# Side-chain changes in a minibinder against archaeal ribonuclease VapC

The starting design is a helical minibinder of 68 residues that meets its target, the archaeal ribonuclease VapC, through helices 3 and 4. All structures and binding effects described here are computed predictions, not measurements.

Target sequence: MEDVGTVGAACVDTDIITDYLRGREPGKSAYAGWREKAEVFITSITAFELLLGANLSLKREERIIEVESLLDQHNILAFARDSAREAAEKGAELRVKGAMVDIRDLLNASICLSKGIPILTKNKAHYERIKELIVLTPNQSPLTTKS

Starting binder sequence: MVEKIEKTLKKDPLKAAEQFIAFAKEYKANGGDPDVKSKELRKAQYKVMKALIYRGGSPELQREIAHV

On binder helix 3, R42 forms salt bridges with target E86 and E89, Q45 hydrogen-bonds to the backbone of target K115, and Y46 lies against target E132 and I134. Further along, binder I53 and Y54 meet the target's N-terminal loop. Helix 4 continues along that loop with P59 and Q62, while its R63, A66 and H67 cover the target strand carrying E39 and F41.

## Helix 4 and the loop before helix 3

In trial 1, Q62N is predicted to leave affinity for the target lower than at the start. Binder Q62 packs against target V7 and G8 and hydrogen-bonds to the backbone of T6 and G8. Asparagine keeps the amide but is one carbon shorter, so it may not reach that backbone. The variant cannot be placed on the target with confidence, however, and the starting design stays.

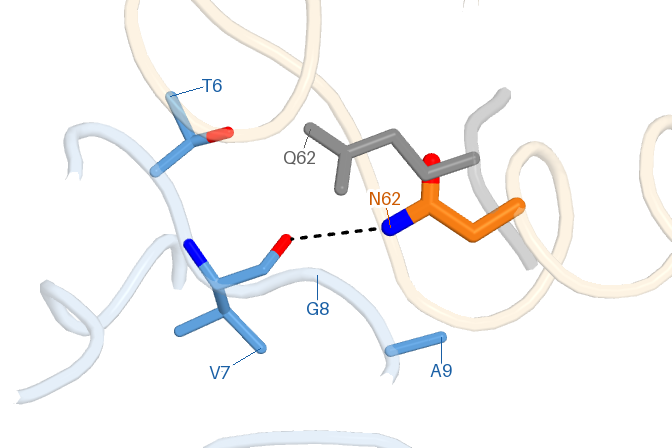
Q62N near target T6, V7, G8 and A9, with the old side chain gray, the new one orange and target residues blue. The close-ups each come from a single predicted structure, whose polar contacts are dashed; the text counts only contacts that most of the models share.

In trial 2, V36E+P59Q pushes predicted binding upward. In the binder loop, V36 only grazes target R85, whereas E36 packs against target R81 and forms a salt bridge with it. On helix 4, P59 simply rests on target T6, while Q59 also reaches target G8 and L143 and hydrogen-bonds to the backbone of target V7 and K37. Either new polar side chain could explain the gain, and both are carried forward.

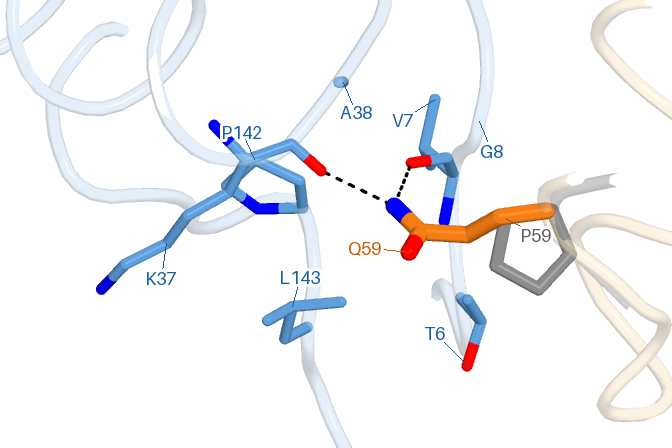
P59Q among target T6, V7, G8, K37 and L143.

In trial 3, E36D+M49T appears largely inconsequential for predicted binding. The shorter binder D36 still packs on target R81 but moves its salt bridge to R85, and T49 on helix 3 touches target G116 as the methionine does. Binder D35 gains a salt bridge with target K115, while binder Y54 loses target I134. These exchanges may roughly cancel, and the pair is not kept.

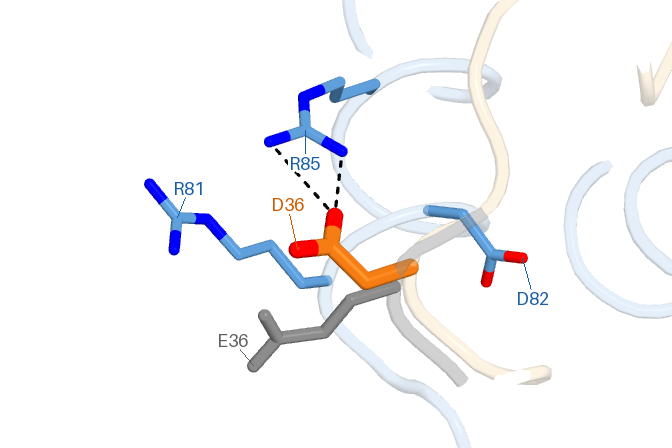
E36D beside target R81, D82 and R85.

## Helix 3 and the target's acidic patch

Following Y46R in trial 4, the modelled complex shows improved binding. Binder Y46 packs on target E132 and hydrogen-bonds to its backbone. Arginine keeps the packing, extends it to target L113 and G116, and forms salt bridges with both E86 and E132. A long cation spanning these carboxylates apparently outweighs the nearby positive charge of target K90. This becomes the best design so far.

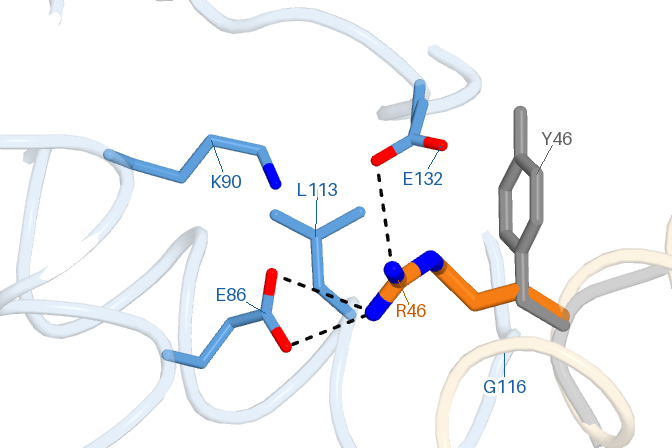
Y46R among target E86, K90, L113, G116 and E132.

## The binder's loop and ends

Against the best design so far, D35N+E36D in trial 5 is predicted to make a better binder. Binder D35 packs on target A80 and bonds backbone to backbone with target D82, which brings like charges together. N35 keeps those contacts without the charge, and binder D36 again trades a salt bridge to target R81 for one to R85. Relief of repulsion is a plausible cause, since E36D brings no gain alongside M49T, but D35N is never tested alone. Both mutations are kept.

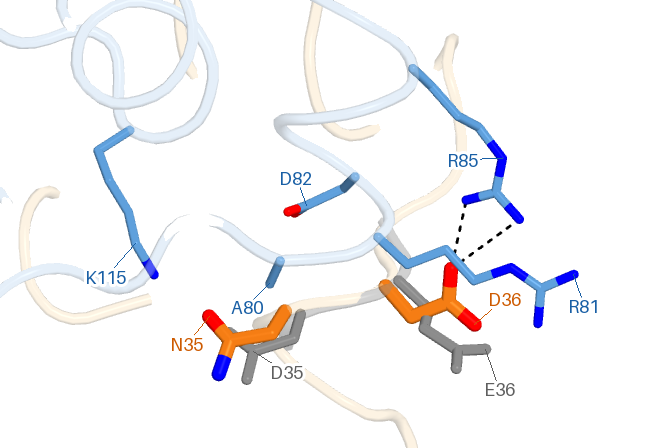
D35N+E36D beside target A80, R81, D82, R85 and K115.

In trial 6, E6L+V68Y would seem to leave predicted affinity higher. Position 6 on binder helix 1 has no steady target contact before or after, and the C-terminal Y68 makes the same backbone hydrogen bond to target K115 as valine. Binder N35 gains a hydrogen bond to that lysine, while binder R46 loses its contacts with target L113. These changes do not clearly explain the improvement. The pair joins the best design so far.

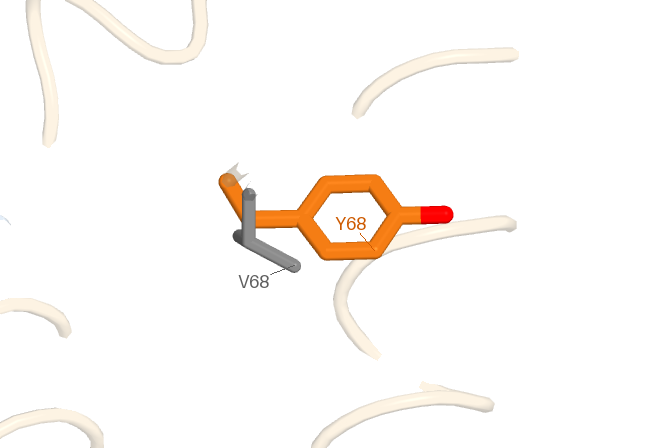
V68Y, with no target residue close enough to be drawn.

## The face of helix 3

In trial 7, Q45N+E64Q pushes computed binding downward. Binder Q45 packs on target K115 and hydrogen-bonds to its backbone, whereas the shorter N45 only brushes target S114, K115 and G116. Position 64 on helix 4 makes no steady contact in either form. Lost reach at 45 is the likelier cause, although it is not isolated, and neither mutation is kept.

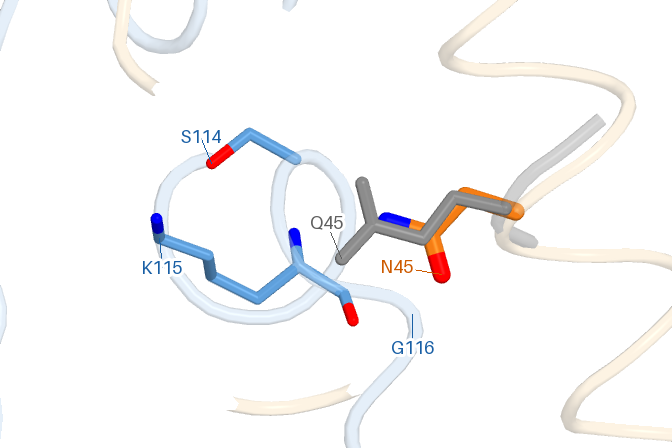
Q45N beside target S114, K115 and G116.

In trial 8, P34K+R42M appears to matter little for predicted binding. Binder loop position 34 only skims target D82 and K115 either way. M42 packs on target D82 and S114, giving up the arginine's salt bridges to target E86 and E89 but also its proximity to the positive R85. Binder K39 picks up a salt bridge to target E89, which may compensate. The best design so far stands.

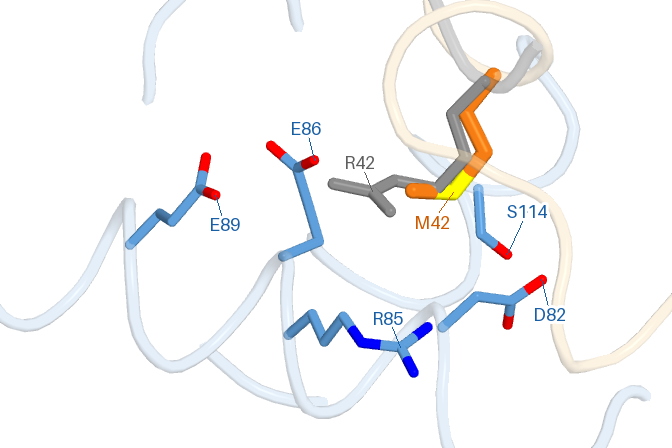
R42M among target D82, R85, E86, E89 and S114.

Following Q45R+Q59P in trial 9, the modelled complex shows severely impaired binding. Binder R45 hydrogen-bonds to the backbone of target S114 instead of K115 and sets a positive charge beside that lysine. Proline at binder position 59 has no amide to bond with the backbone of target V7 and K37, and retains only the packing on T6. Both changes plausibly contribute, and the pair is dropped.

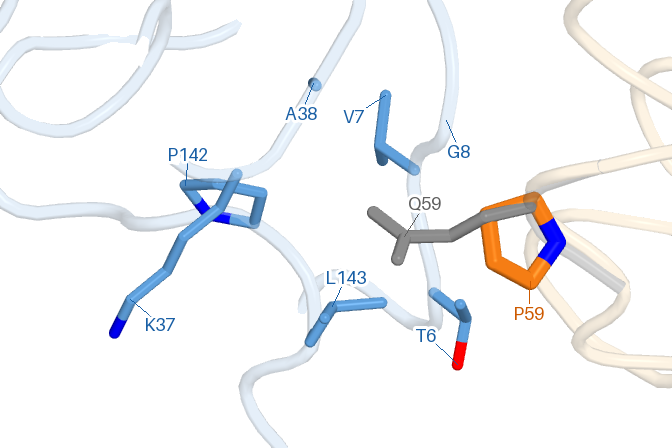
Q59P among target T6, V7, G8, K37 and L143.

Against the best design so far, R42Y+R46H in trial 10 is predicted to make a much poorer binder. Binder Y42 packs on target D82 and S114 and hydrogen-bonds to E86, but the shorter, mostly neutral H46 hardly reaches target L113, G116 or E132. The salt bridges of both arginines are gone. Since trial 8 tolerates a neutral residue at 42, suspicion falls on position 46 or on losing both charges together. Both arginines stay.

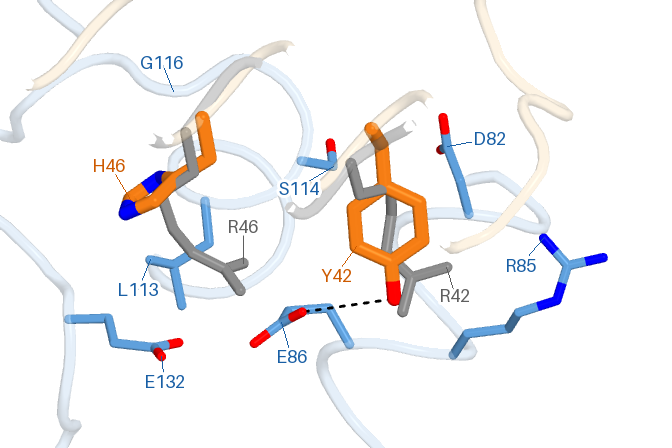
R42Y+R46H near target D82, R85, E86, S114 and E132.

## Contacts with the target's loops

In trial 11, K37I+I53Q would seem to leave predicted affinity far lower. The binder's own K37 forms a salt bridge with target D82 and hydrogen-bonds to the backbone of target S114. Isoleucine can do neither and makes only a backbone bond, to target R85. On helix 3, Q53 touches target V7 and bonds to the backbone of G116, but loses the isoleucine's nonpolar packing on target V4 and P118. Each site probably gets less suitable chemistry, and the pair is discarded.

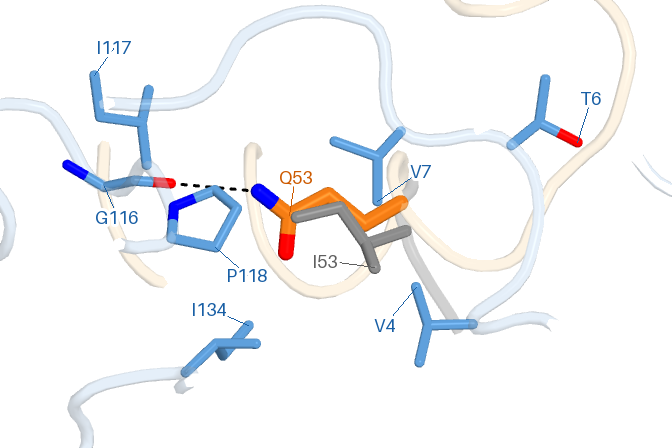
I53Q among target V4, T6, V7, G116 and P118.

In trial 12, D36V+Q59P pushes predicted binding downward. Both binder positions return to their starting residues: V36 packs on target R81 but cannot form the salt bridge to R85, and P59 again touches only target T6. The result mirrors trial 2 without separating the two positions, and D36 and Q59 are retained.

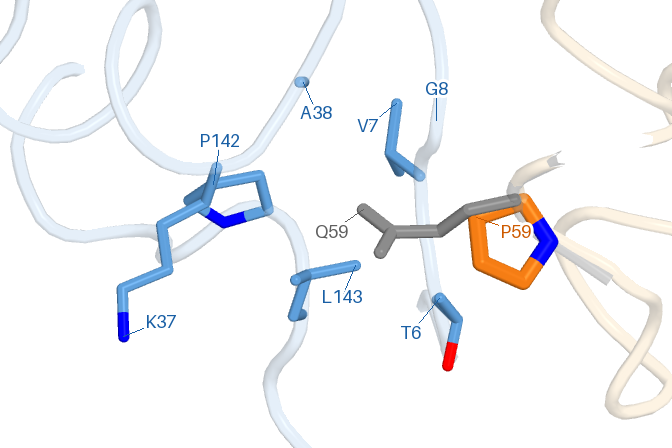
Q59P beside target T6, V7, G8, K37 and L143.

In trial 13, R46K+Q59E appears strongly detrimental to predicted binding. Binder K46 keeps the salt bridge to target E86 and packs on S114, but no longer reaches E132. Binder E59 loses the glutamine's packing and hydrogen bonds and sits near the like-charged target E39. Binder R42 also loses its salt bridges. Arginine's broad charged group and glutamine's neutral hydrogen-bond donor may both matter, and neither replacement is kept.

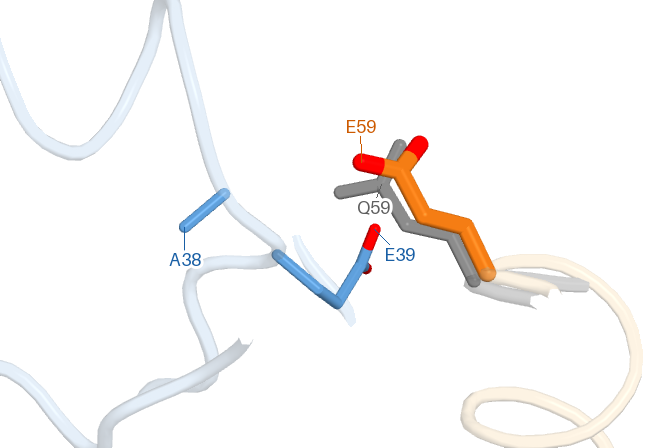
Q59E near target A38 and E39, with the old binder laid onto the new pose.

## The binder loop and the flanking helices

Following K37R+A66K in trial 14, predicted binding is severely impaired. Binder K37 normally engages target D82 and S114, and the small A66 on helix 4 packs against target F41. A long, charged lysine may fit poorly against that ring, but the variant has no reliable placement from which to read new contacts. It is set aside.

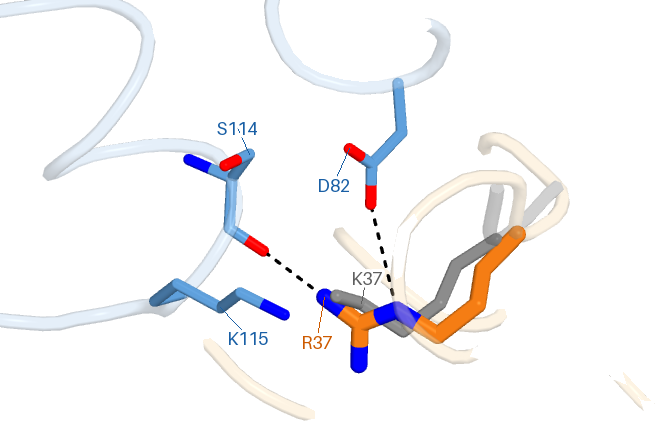
K37R beside target D82, S114 and K115.

Against the best design so far, K37Q+Q45L in trial 15 is predicted to make a far poorer binder. Glutamine at binder position 37 lacks the charge to pair with target D82, and leucine at 45 lacks the amide that bonds to the backbone of target K115. This too is inference, because no trustworthy binding geometry emerges. Neither mutation is carried forward.

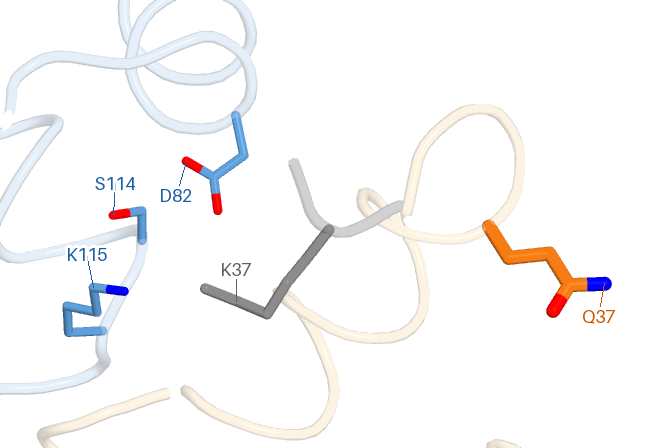
K37Q near target D82, S114 and K115, with the variant laid onto the earlier design's pose.

In trial 16, Q59A+Q62L would seem to leave computed affinity far lower. Both helix 4 amides disappear, along with their hydrogen bonds to the target backbone. Binder A59 merely grazes target V7 and E39, L62 makes only glancing contact with target V7, G8, A9 and F41, and the binder shifts on the target. The glutamines, which are retained, probably help hold this end in position.

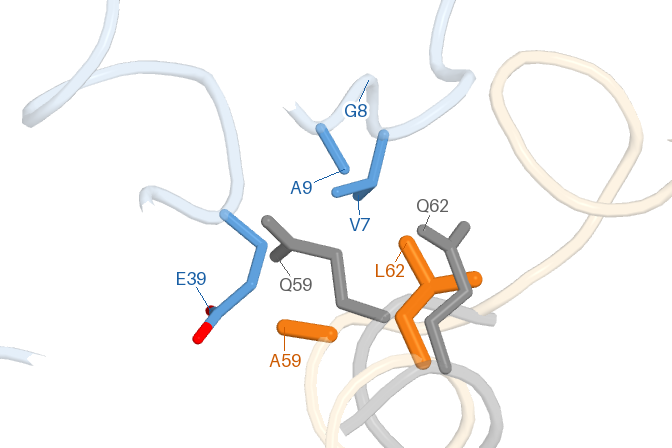
Q59A+Q62L near target V7, G8, A9 and E39, with the old binder laid onto the new pose.

In trial 17, N35A+Q45F pushes modelled binding downward. Binder A35 preserves the backbone bonds to target R81 and D82 but loses the packing on A80 and the hydrogen bond to K115. Binder F45, despite its size, scarcely touches target K115 and G116. The loss of amides around target K115 is a likely cause, and the pair is dropped.

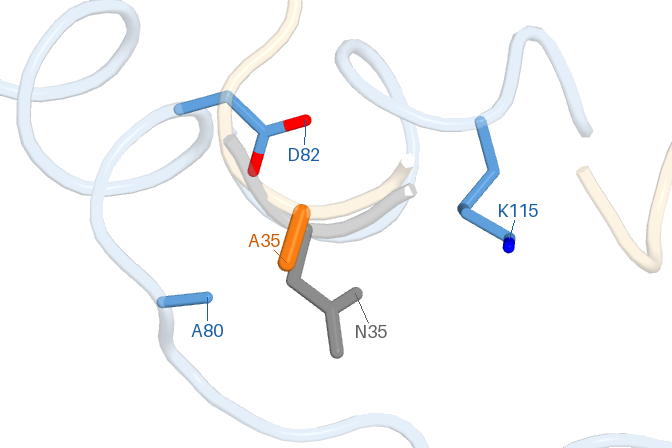
N35A beside target A80, D82 and K115.

In trial 18, K37N+A66S appears highly detrimental to predicted binding. The short, neutral N37 of the binder keeps no steady target contact, and binder R42 loses its salt bridges to target E86 and E89. Binder S66 still packs on target F41 and adds a backbone bond to K115, so position 37 is the more probable source of the loss. The best design so far is unchanged.

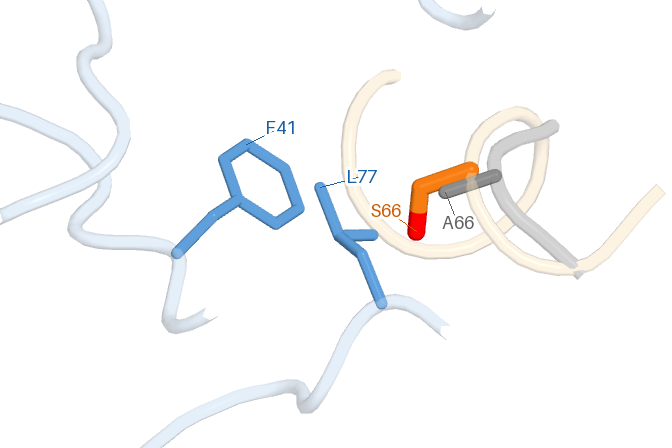
A66S near target F41 and L77, with the old binder laid onto the new pose.

Following K37R alone in trial 19, the modelled complex shows impaired binding. Binder R37 reproduces the lysine's bonds to target D82 and S114 and its closeness to K115, so its own contacts do not explain the decline. Binder D36 now lies near the like-charged target D82, which may contribute. The loss is milder than in trial 14, suggesting that A66K adds a cost there. Lysine stays.

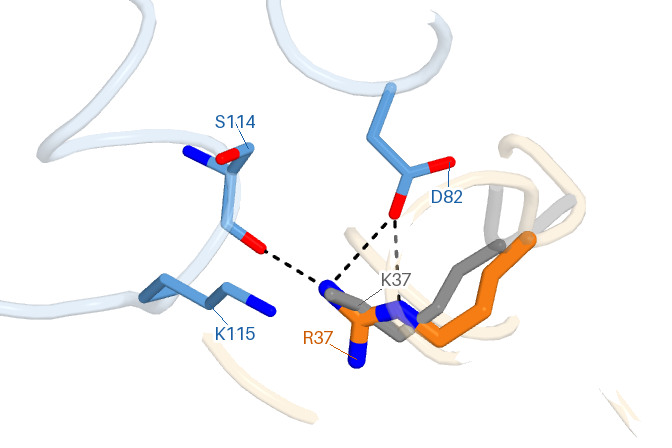
K37R alone beside target D82, S114 and K115.

## The complete interface

The best design overall comes from trial 6 and differs from the start by E6L+D35N+V36D+Y46R+P59Q+V68Y. It is predicted to bind far better than the starting design, and its interface is modelled with confidence.

Final binder sequence: MVEKILKTLKKDPLKAAEQFIAFAKEYKANGGDPNDKSKELRKAQRKVMKALIYRGGSQELQREIAHY

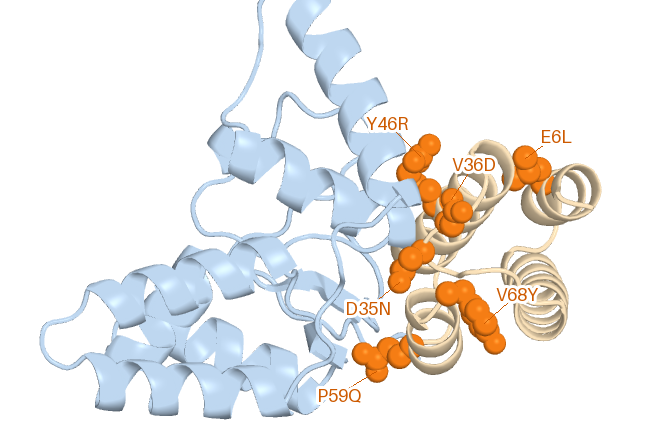
The final complex, with the target pale blue, the binder pale orange and the side chains that differ from the start as orange spheres.

On the target's charged surface, the predictions favor arginine at binder position 46, spanning target E86 and E132, and lysine at 37, pairing with target D82. These positions have the clearest evidence, from single mutations, and even arginine falls short at 37. The binder loop does best with a neutral amide at 35, next to target D82, and an acidic residue at 36, facing target R81 and R85. Binder R42 adds salt bridges but seems more replaceable, at least by methionine in the one pairing tried.

Where the target exposes its backbone, the predictions favor glutamine: at binder position 45 against target K115, and at 59 and 62 along the N-terminal loop. Nonpolar I53 suits target V4 and P118, and a small residue at 66 suits target F41. Apart from position 62, these preferences rest on paired mutations, as do L6 and Y68, whose contribution is unexplained.

The predictions disfavor shortening these glutamines or making them nonpolar, removing the charge at 37, or stripping both arginines from helix 3. They also argue against placing an acid at 59 near target E39 or a cation at 45 beside target K115.